# Nanobody mutations against a C-type lysozyme inhibitor domain

The target is a C-type lysozyme inhibitor domain-containing protein from Comamonadaceae. Its site combines β-strands with neighboring loops, mixing aromatic, polar and charged side chains.

Target: MKALAAAALALACTAGAVTTAHAALRQVQLVCDAVYMPARTSWNRVVDIGYDDKRVRSVSIDGVPVYTFAIAQTVIMTALDNERIQIDTASQTWTSDFRGQATGQGRCERATP

Starting nanobody: QVQLVESGGGSVQAGGSLRLSCAASGKISSIYSMGWFRQAPGKEREGVAALRLSTGNTYYADSVKGRFTVSLDNAKNTVYLQMNSLKPEDTALYYCAAQSSKHGVPFGAYAPEYWGQGTQVTVSA

Folding the sequences together gives this model.
Amino acid sequence: MKALAAAALALACTAGAVTTAHAALRQVQLVCDAVYMPARTSWNRVVDIGYDDKRVRSVSIDGVPVYTFAIAQTVIMTALDNERIQIDTASQTWTSDFRGQATGQGRCERATP
Amino acid sequence: QVQLVESGGGSVQAGGSLRLSCAASGKISSIYSMGWFRQAPGKEREGVAALRLSTGNTYYADSVKGRFTVSLDNAKNTVYLQMNSLKPEDTALYYCAAQSSKHGVPFGAYAPEYWGQGTQVTVSA
Repeated sequence: MKALAAAALALACTAGAVTTAHAALRQVQLVCDAVYMPARTSWNRVVDIGYDDKRVRSVSIDGVPVYTFAIAQTVIMTALDNERIQIDTASQTWTSDFRGQATGQGRCERATP
Repeated sequence: QVQLVESGGGSVQAGGSLRLSCAASGKISSIYSMGWFRQAPGKEREGVAALRLSTGNTYYADSVKGRFTVSLDNAKNTVYLQMNSLKPEDTALYYCAAQSSKHGVPFGAYAPEYWGQGTQVTVSA
């Protein structure tokens, strides 16, 4: 019986048609110059955002993936190492807090990798 | 108690490079972050670069991004600051610093607990 040859051709055609069913994934990087109070230390914070036409798919802070994040309009809200972080992608600002012990604040710029 | 000893400072012309070293000794098992601060004449001390020891994550001041690299040699308990494309405004006394806090970004919530003696970097035009 040669029905397997016909099934194999159907699978090959299906495999060849796979690629465009997914929304195109895009990347943007923001570099934020965050000033921390009360210590007055300033660090660049690097935010990598993966997204498509439907939603944000991934967020990384300083190269570390954060798997728990929330989106409210243009604001990404997440946490890393006890820092609560908000990045407003429309105003391009960083704000963060360490459970009331310190705050971080700064402006962000889009970076080309 | 933790001791920090810097070395590698000196004079260089603009565009040059230097590498600073900070060797840590003592009860270093409690240290979670190490980094570099600098103080130029007439300016406040500022953070330059830092490293979270547990993750290897690095942090840089905007003024040095792309030019300076902080790194760690775990076997020697030594943190390095590679300084490339040096400018006259990088002239300062450079300090190694450390802290035991494991929360947040290095030196963001808590000041450094330990300081080195400082090493002078002078960049001439």

Numbering is sequential along each chain, not by antibody convention. All structures and binding changes here are computed, not measured at the bench. Each design mutates the nanobody and is compared with the parent sequence, the best so far.

## 1. H103S

In CDR3, His103 hydrogen-bonds to target Asn82. H103S is expected to enhance affinity and becomes the parent sequence. Ser103 makes no steady contact, so that bond seems dispensable, though the contacts don't explain the gain.

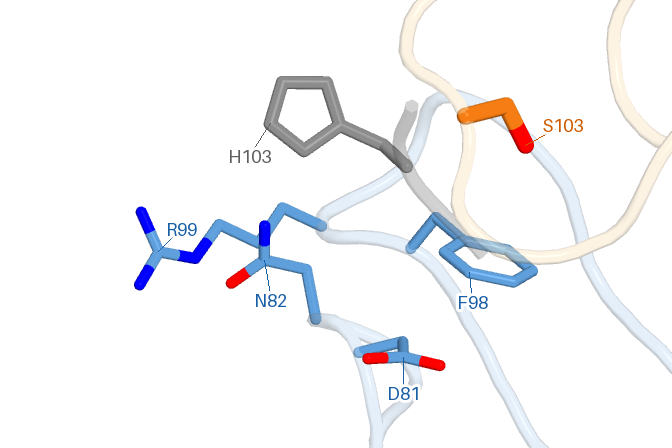
H103S near target Asn82 and Phe98, with the old side chain gray, the new one orange and target residues blue. Each close-up shows one of several predicted models, with close polar atoms joined by dashes; only those that persist from model to model count as bonds in the text.

## 2. P106L/F107L/G108L/A109S

The backbones of CDR3's Pro106, Phe107 and Gly108 hydrogen-bond to target Trp43, Thr41 and Ala39, respectively, while Ala109 grazes the surface. This design is expected to be a much weaker binder. No reliable pose emerges, perhaps because the loop loses the shape that aligns those bonds.

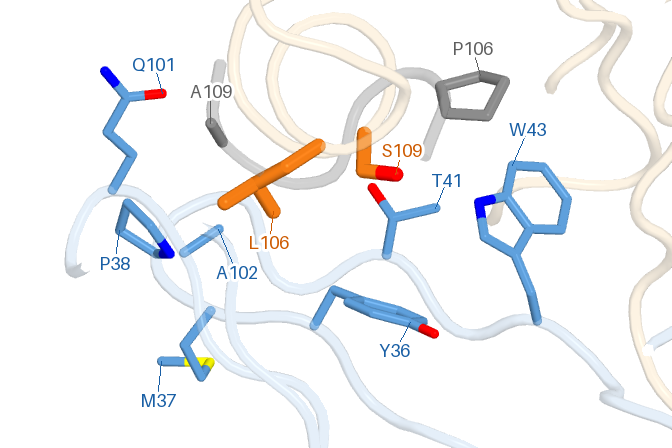
P106L and A109S overlaid on the parent pose, near target Trp43 and Gln101.

## 3. T55K/Y59F/G108P

In CDR2, Thr55 brushes target Asp81 and Tyr59 packs against target Trp43 and Arg45. Gly108 bonds to the target's Ala39 backbone. The combination is computed to be strongly unfavorable. Its placement is uncertain, and the three effects can't be separated.

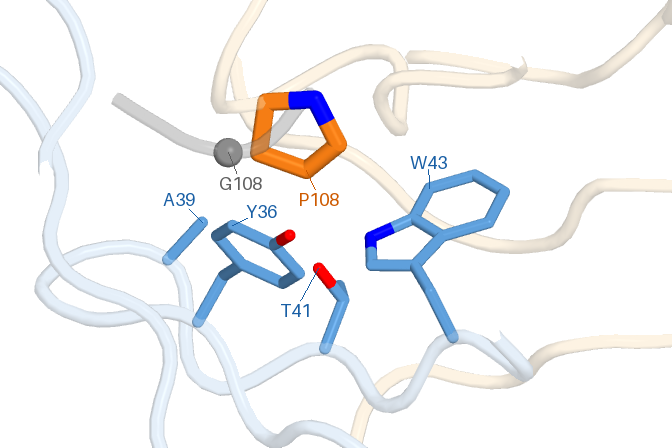
G108P near target Tyr36 and Ala39.

## 4. Y59F/G108P/Y110H

Tyr59 sits against target Trp43 and Arg45, Gly108 bonds to target Ala39, and CDR3's Tyr110 skims that same alanine. These mutations are predicted to destabilize the complex severely. The pose is again unresolved, putting the shared Y59F and G108P under suspicion.

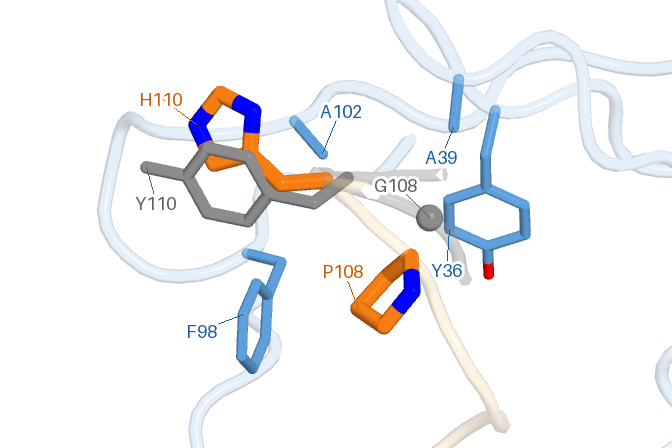
G108P and Y110H near target Ala39 and Ala102.

## 5. Y59F/S103E/V105I/Y110H

CDR3's Val105 packs against target Tyr36, Trp43 and Phe98. Tyr59 meets target Trp43 and Arg45, Tyr110 grazes target Ala39, and Ser103 has no steady partner. The set is computed to be favorable and becomes the parent sequence.

Ile105 now packs against target Tyr36 and Glu83, and Phe107 gains packing on target Thr41. Phe59 keeps target Trp43, Glu103 brushes target Phe98 and Gln101, and His110 stays peripheral. Isoleucine's extra carbon may improve the fit, though no mutation is isolated. Since Y59F and Y110H are tolerated here, G108P looks responsible for design 4.

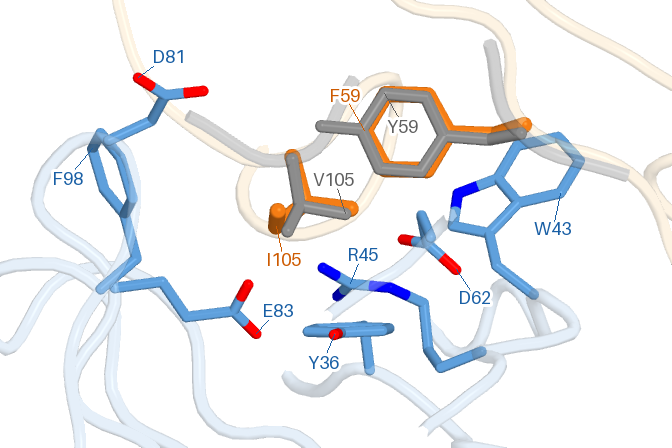
V105I and Y59F near target Tyr36, Trp43 and Glu83.

## 6. R52I/E103Y/G104W/I105A

CDR2's Arg52 lightly touches target Asp81 and Phe98, and Glu103 and Gly104 also graze that phenylalanine. Ile105 rests on target Tyr36 and Glu83. This design is expected to reduce affinity sharply. With no dependable pose, lost packing at 105 and crowding at 104 are only plausible causes.

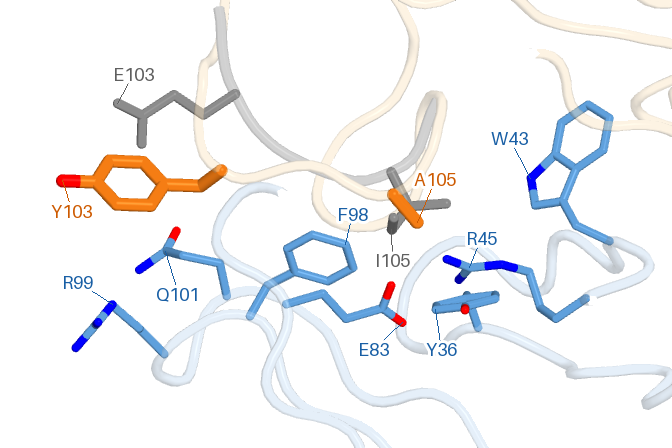
I105A and E103Y near target Tyr36, Glu83 and Phe98.

## 7. G108P

Gly108 makes a backbone-to-backbone hydrogen bond with target Ala39. Proline alone is predicted to destabilize the complex greatly, leaving no well-defined pose. It lacks an amide hydrogen and restricts backbone angles, either of which could break this pairing. That could also account for designs 3 and 4.

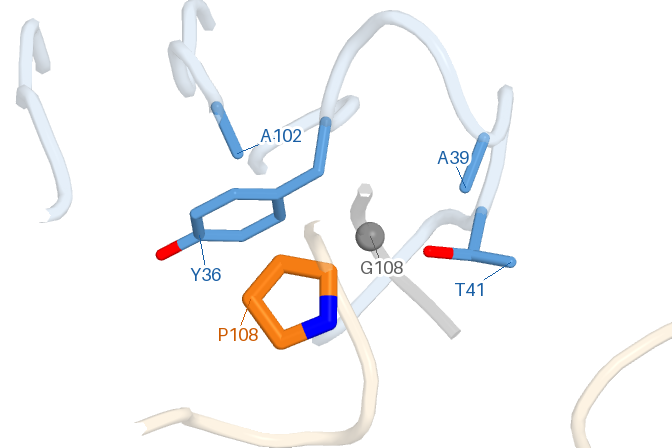
G108P near target Ala39 and Thr41.

## 8. I105H/F107N/G108L

Ile105 packs against target Tyr36 and Glu83, Phe107 both bonds to and packs on target Thr41, and Gly108 pairs with target Ala39. A far weaker binder is expected. No convincing pose appears, possibly because two hydrophobic contacts turn polar while the glycine gains bulk.

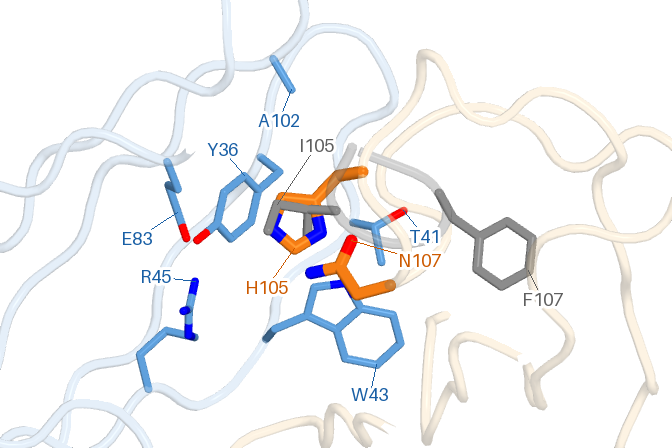
I105H and F107N overlaid on the parent pose, near target Tyr36 and Thr41.

## 9. I105T/F107S/A109V

Ile105 lies against target Tyr36 and Glu83, Phe107 against target Thr41, and Ala109 against target Gln101. The change is computed to be highly unfavorable, without a credible pose. Gly108 is intact, so small polar residues may pack poorly at 105 and 107, or valine may crowd 109.

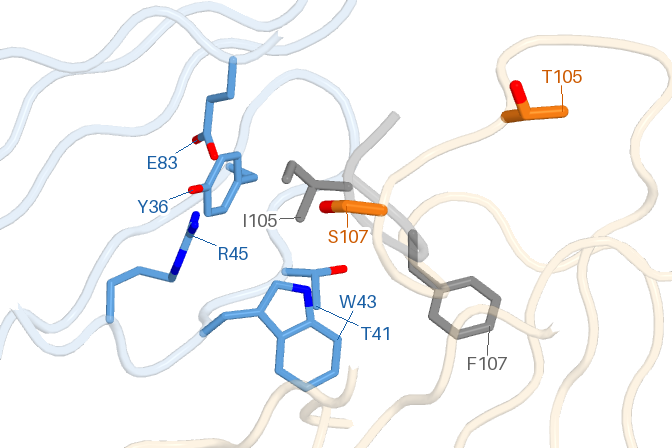
I105T and F107S overlaid on the parent pose, near target Tyr36 and Thr41.

## 10. P106F

Pro106 hydrogen-bonds through its backbone to target Trp43. By itself, P106F is expected to reduce affinity greatly, and the pose becomes uncertain. Phenylalanine retains a carbonyl, so proline's rigidity or compactness is probably what matters.

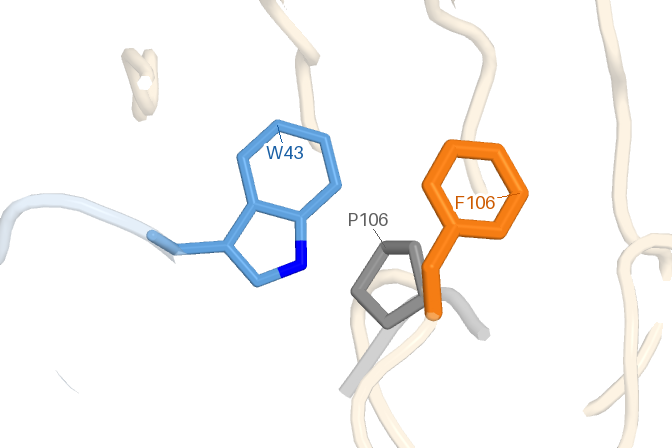
P106F beside target Trp43.

## 11. R52K/F59L/G108P

Arg52 grazes target Asp81 and Phe98, Phe59 packs on target Trp43, and Gly108 bonds to target Ala39. This design is expected to be a much weaker binder.

Lys52 forms a salt bridge with target Asp81, Leu59 packs against target Trp43 and Asp62, and Pro108 meets target Tyr36 and Phe98. CDR2's Asn57 shifts its hydrogen bond from target Asp81 to the target's Asp62 backbone. The new contacts apparently can't offset losing Gly108's bond and Phe107's packing on target Thr41.

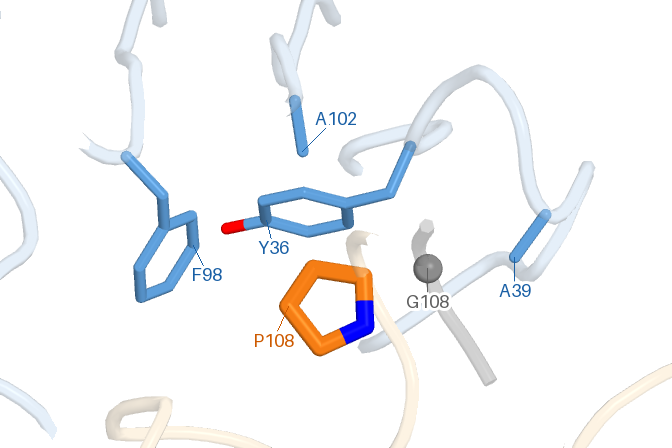
G108P near target Tyr36, Ala39 and Phe98.

## 12. F59Y/F107I/G108S

Phe59 contacts target Trp43, while Phe107 and Gly108 hold target Thr41 and Ala39. The mutations are predicted to destabilize the complex badly, and no clear pose results. Tyr59 served in earlier parent sequences, so the CDR3 pair is the likelier cause.

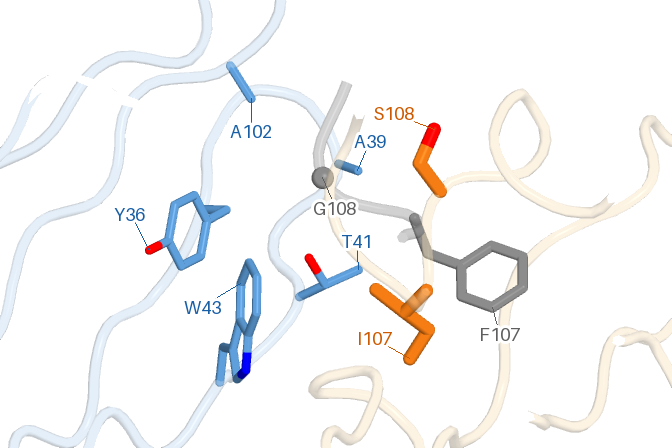
F107I and G108S near target Ala39 and Thr41.

## 13. N57R/F59Y/A111V

Asn57 hydrogen-bonds to target Asp81, Phe59 packs on target Trp43, and CDR3's Ala111 skims target Ala39. Together the mutations are expected to enhance affinity, giving a new parent sequence.

Arg57 forms a salt bridge with target Asp81 and packs against target Val64, while Tyr59 and Val111 keep their predecessors' contacts. Arginine's long, positive side chain suits an acid beside a hydrophobic residue, making it the likely but unproven contributor.

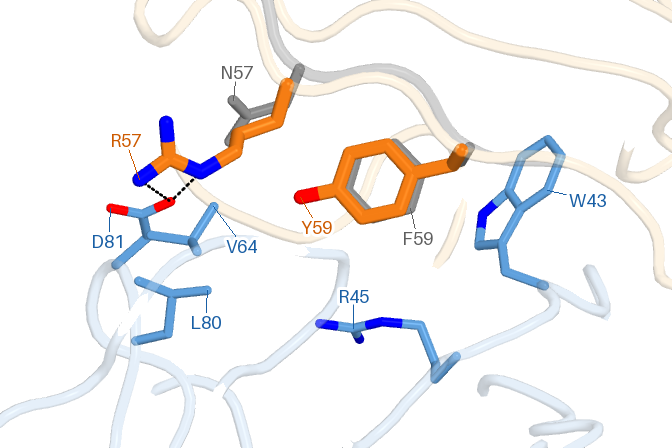
N57R and F59Y near target Trp43, Val64 and Asp81.

## 14. T55M/Y59H/E103R

Thr55 brushes target Asp81, Tyr59 packs on target Trp43, and Glu103 now rests on target Phe98. The trio is computed to be very unfavorable and yields no trustworthy pose. Histidine's smaller polar ring or the charge reversal at 103 could be responsible.

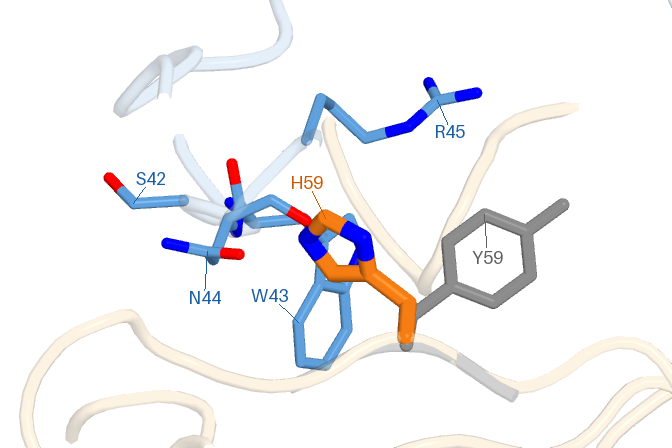
Y59H overlaid on the parent pose, near target Trp43 and Arg45.

## 15. Y59K

Tyr59 lays its ring against target Trp43. Lysine here is expected to reduce affinity drastically, with no settled pose. It probably gives up aromatic packing while bringing positive charge near target Arg45.

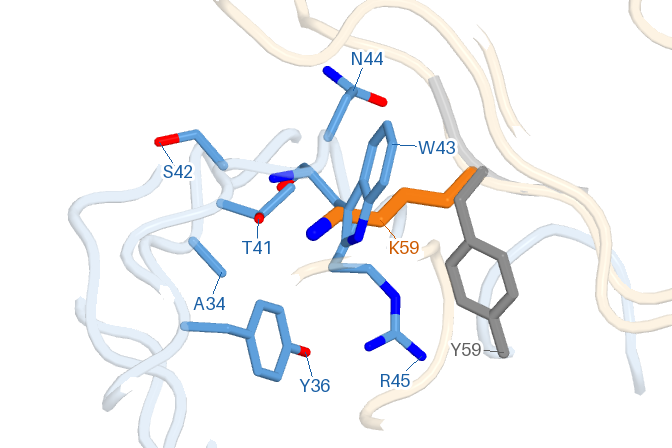
Y59K overlaid on the parent pose, near target Trp43 and Arg45.

## 16. V111S

Val111 only grazes target Ala39. The mutation is computed to be roughly neutral, so the parent sequence stays. Ser111 makes the same light contact, and framework Lys65 gains a hydrogen bond to target Asn44. This suggests valine contributed little in design 13.

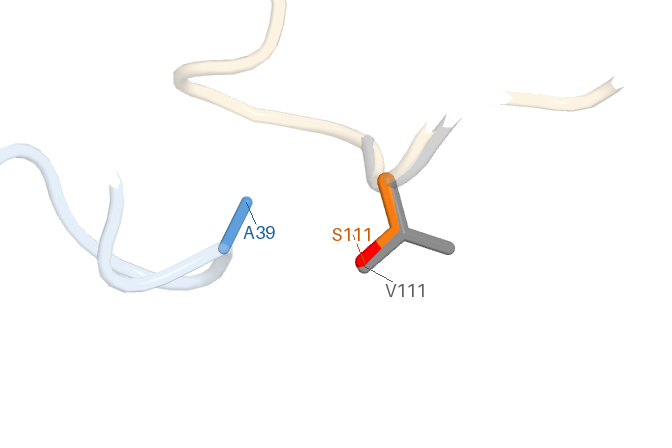
V111S beside target Ala39.

## 17. Y59G/I105V/G108M

Tyr59 packs on target Trp43, Ile105 on target Tyr36 and Glu83, and Gly108 bonds to target Ala39. A far weaker binder is expected, and its placement is unresolved. Val105 served in the starting nanobody, so losing the ring at 59 or the glycine at 108 is more suspect.

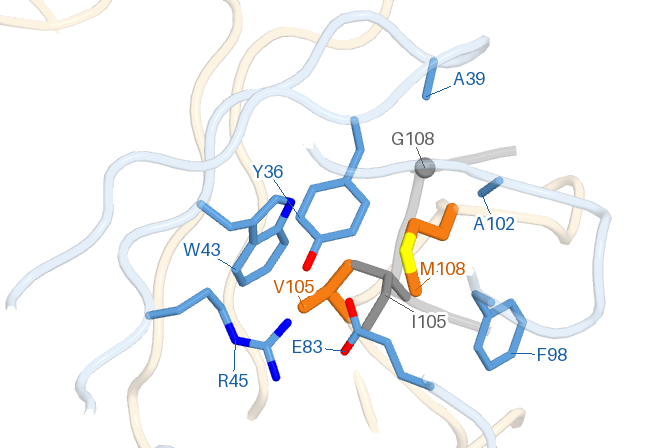
I105V and G108M near target Tyr36, Ala39 and Glu83.

## What this target wants

Design 13 is the best overall, carrying N57R/H103E/V105I/Y110H/A111V relative to the start. It is expected to be a much stronger binder than the starting nanobody, with a confidently modelled interface.

Final nanobody: QVQLVESGGGSVQAGGSLRLSCAASGKISSIYSMGWFRQAPGKEREGVAALRLSTGRTYYADSVKGRFTVSLDNAKNTVYLQMNSLKPEDTALYYCAAQSSKEGIPFGAHVPEYWGQGTQVTVSA

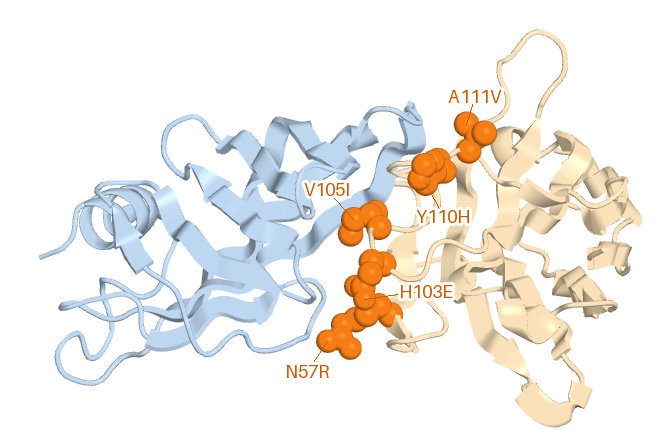
The whole final complex, with the target pale blue, the nanobody pale orange and side chains that differ from the start as orange spheres.

The predictions favor keeping CDR3's Pro106, Phe107 and Gly108, whose backbones bond to target Trp43, Thr41 and Ala39. Flanking them, they favor a branched hydrophobic residue at 105 against target Tyr36 and Glu83, and the small Ala109 against target Gln101.

In CDR2, they favor tyrosine or phenylalanine at 59, joining Ala50 on target Trp43, and probably arginine at 57 for target Asp81 and Val64. Framework Tyr60, Asp62 and Lys65 hold target Asn44. Nanobody positions 103, 110 and 111 appear more forgiving.

The clearest things to avoid are proline at 108, phenylalanine at 106 and lysine at 59, each computed to be very unfavorable alone. Other replacements at 107 and 108, and polar residues or alanine at 105, also look risky, although they appear only in combinations.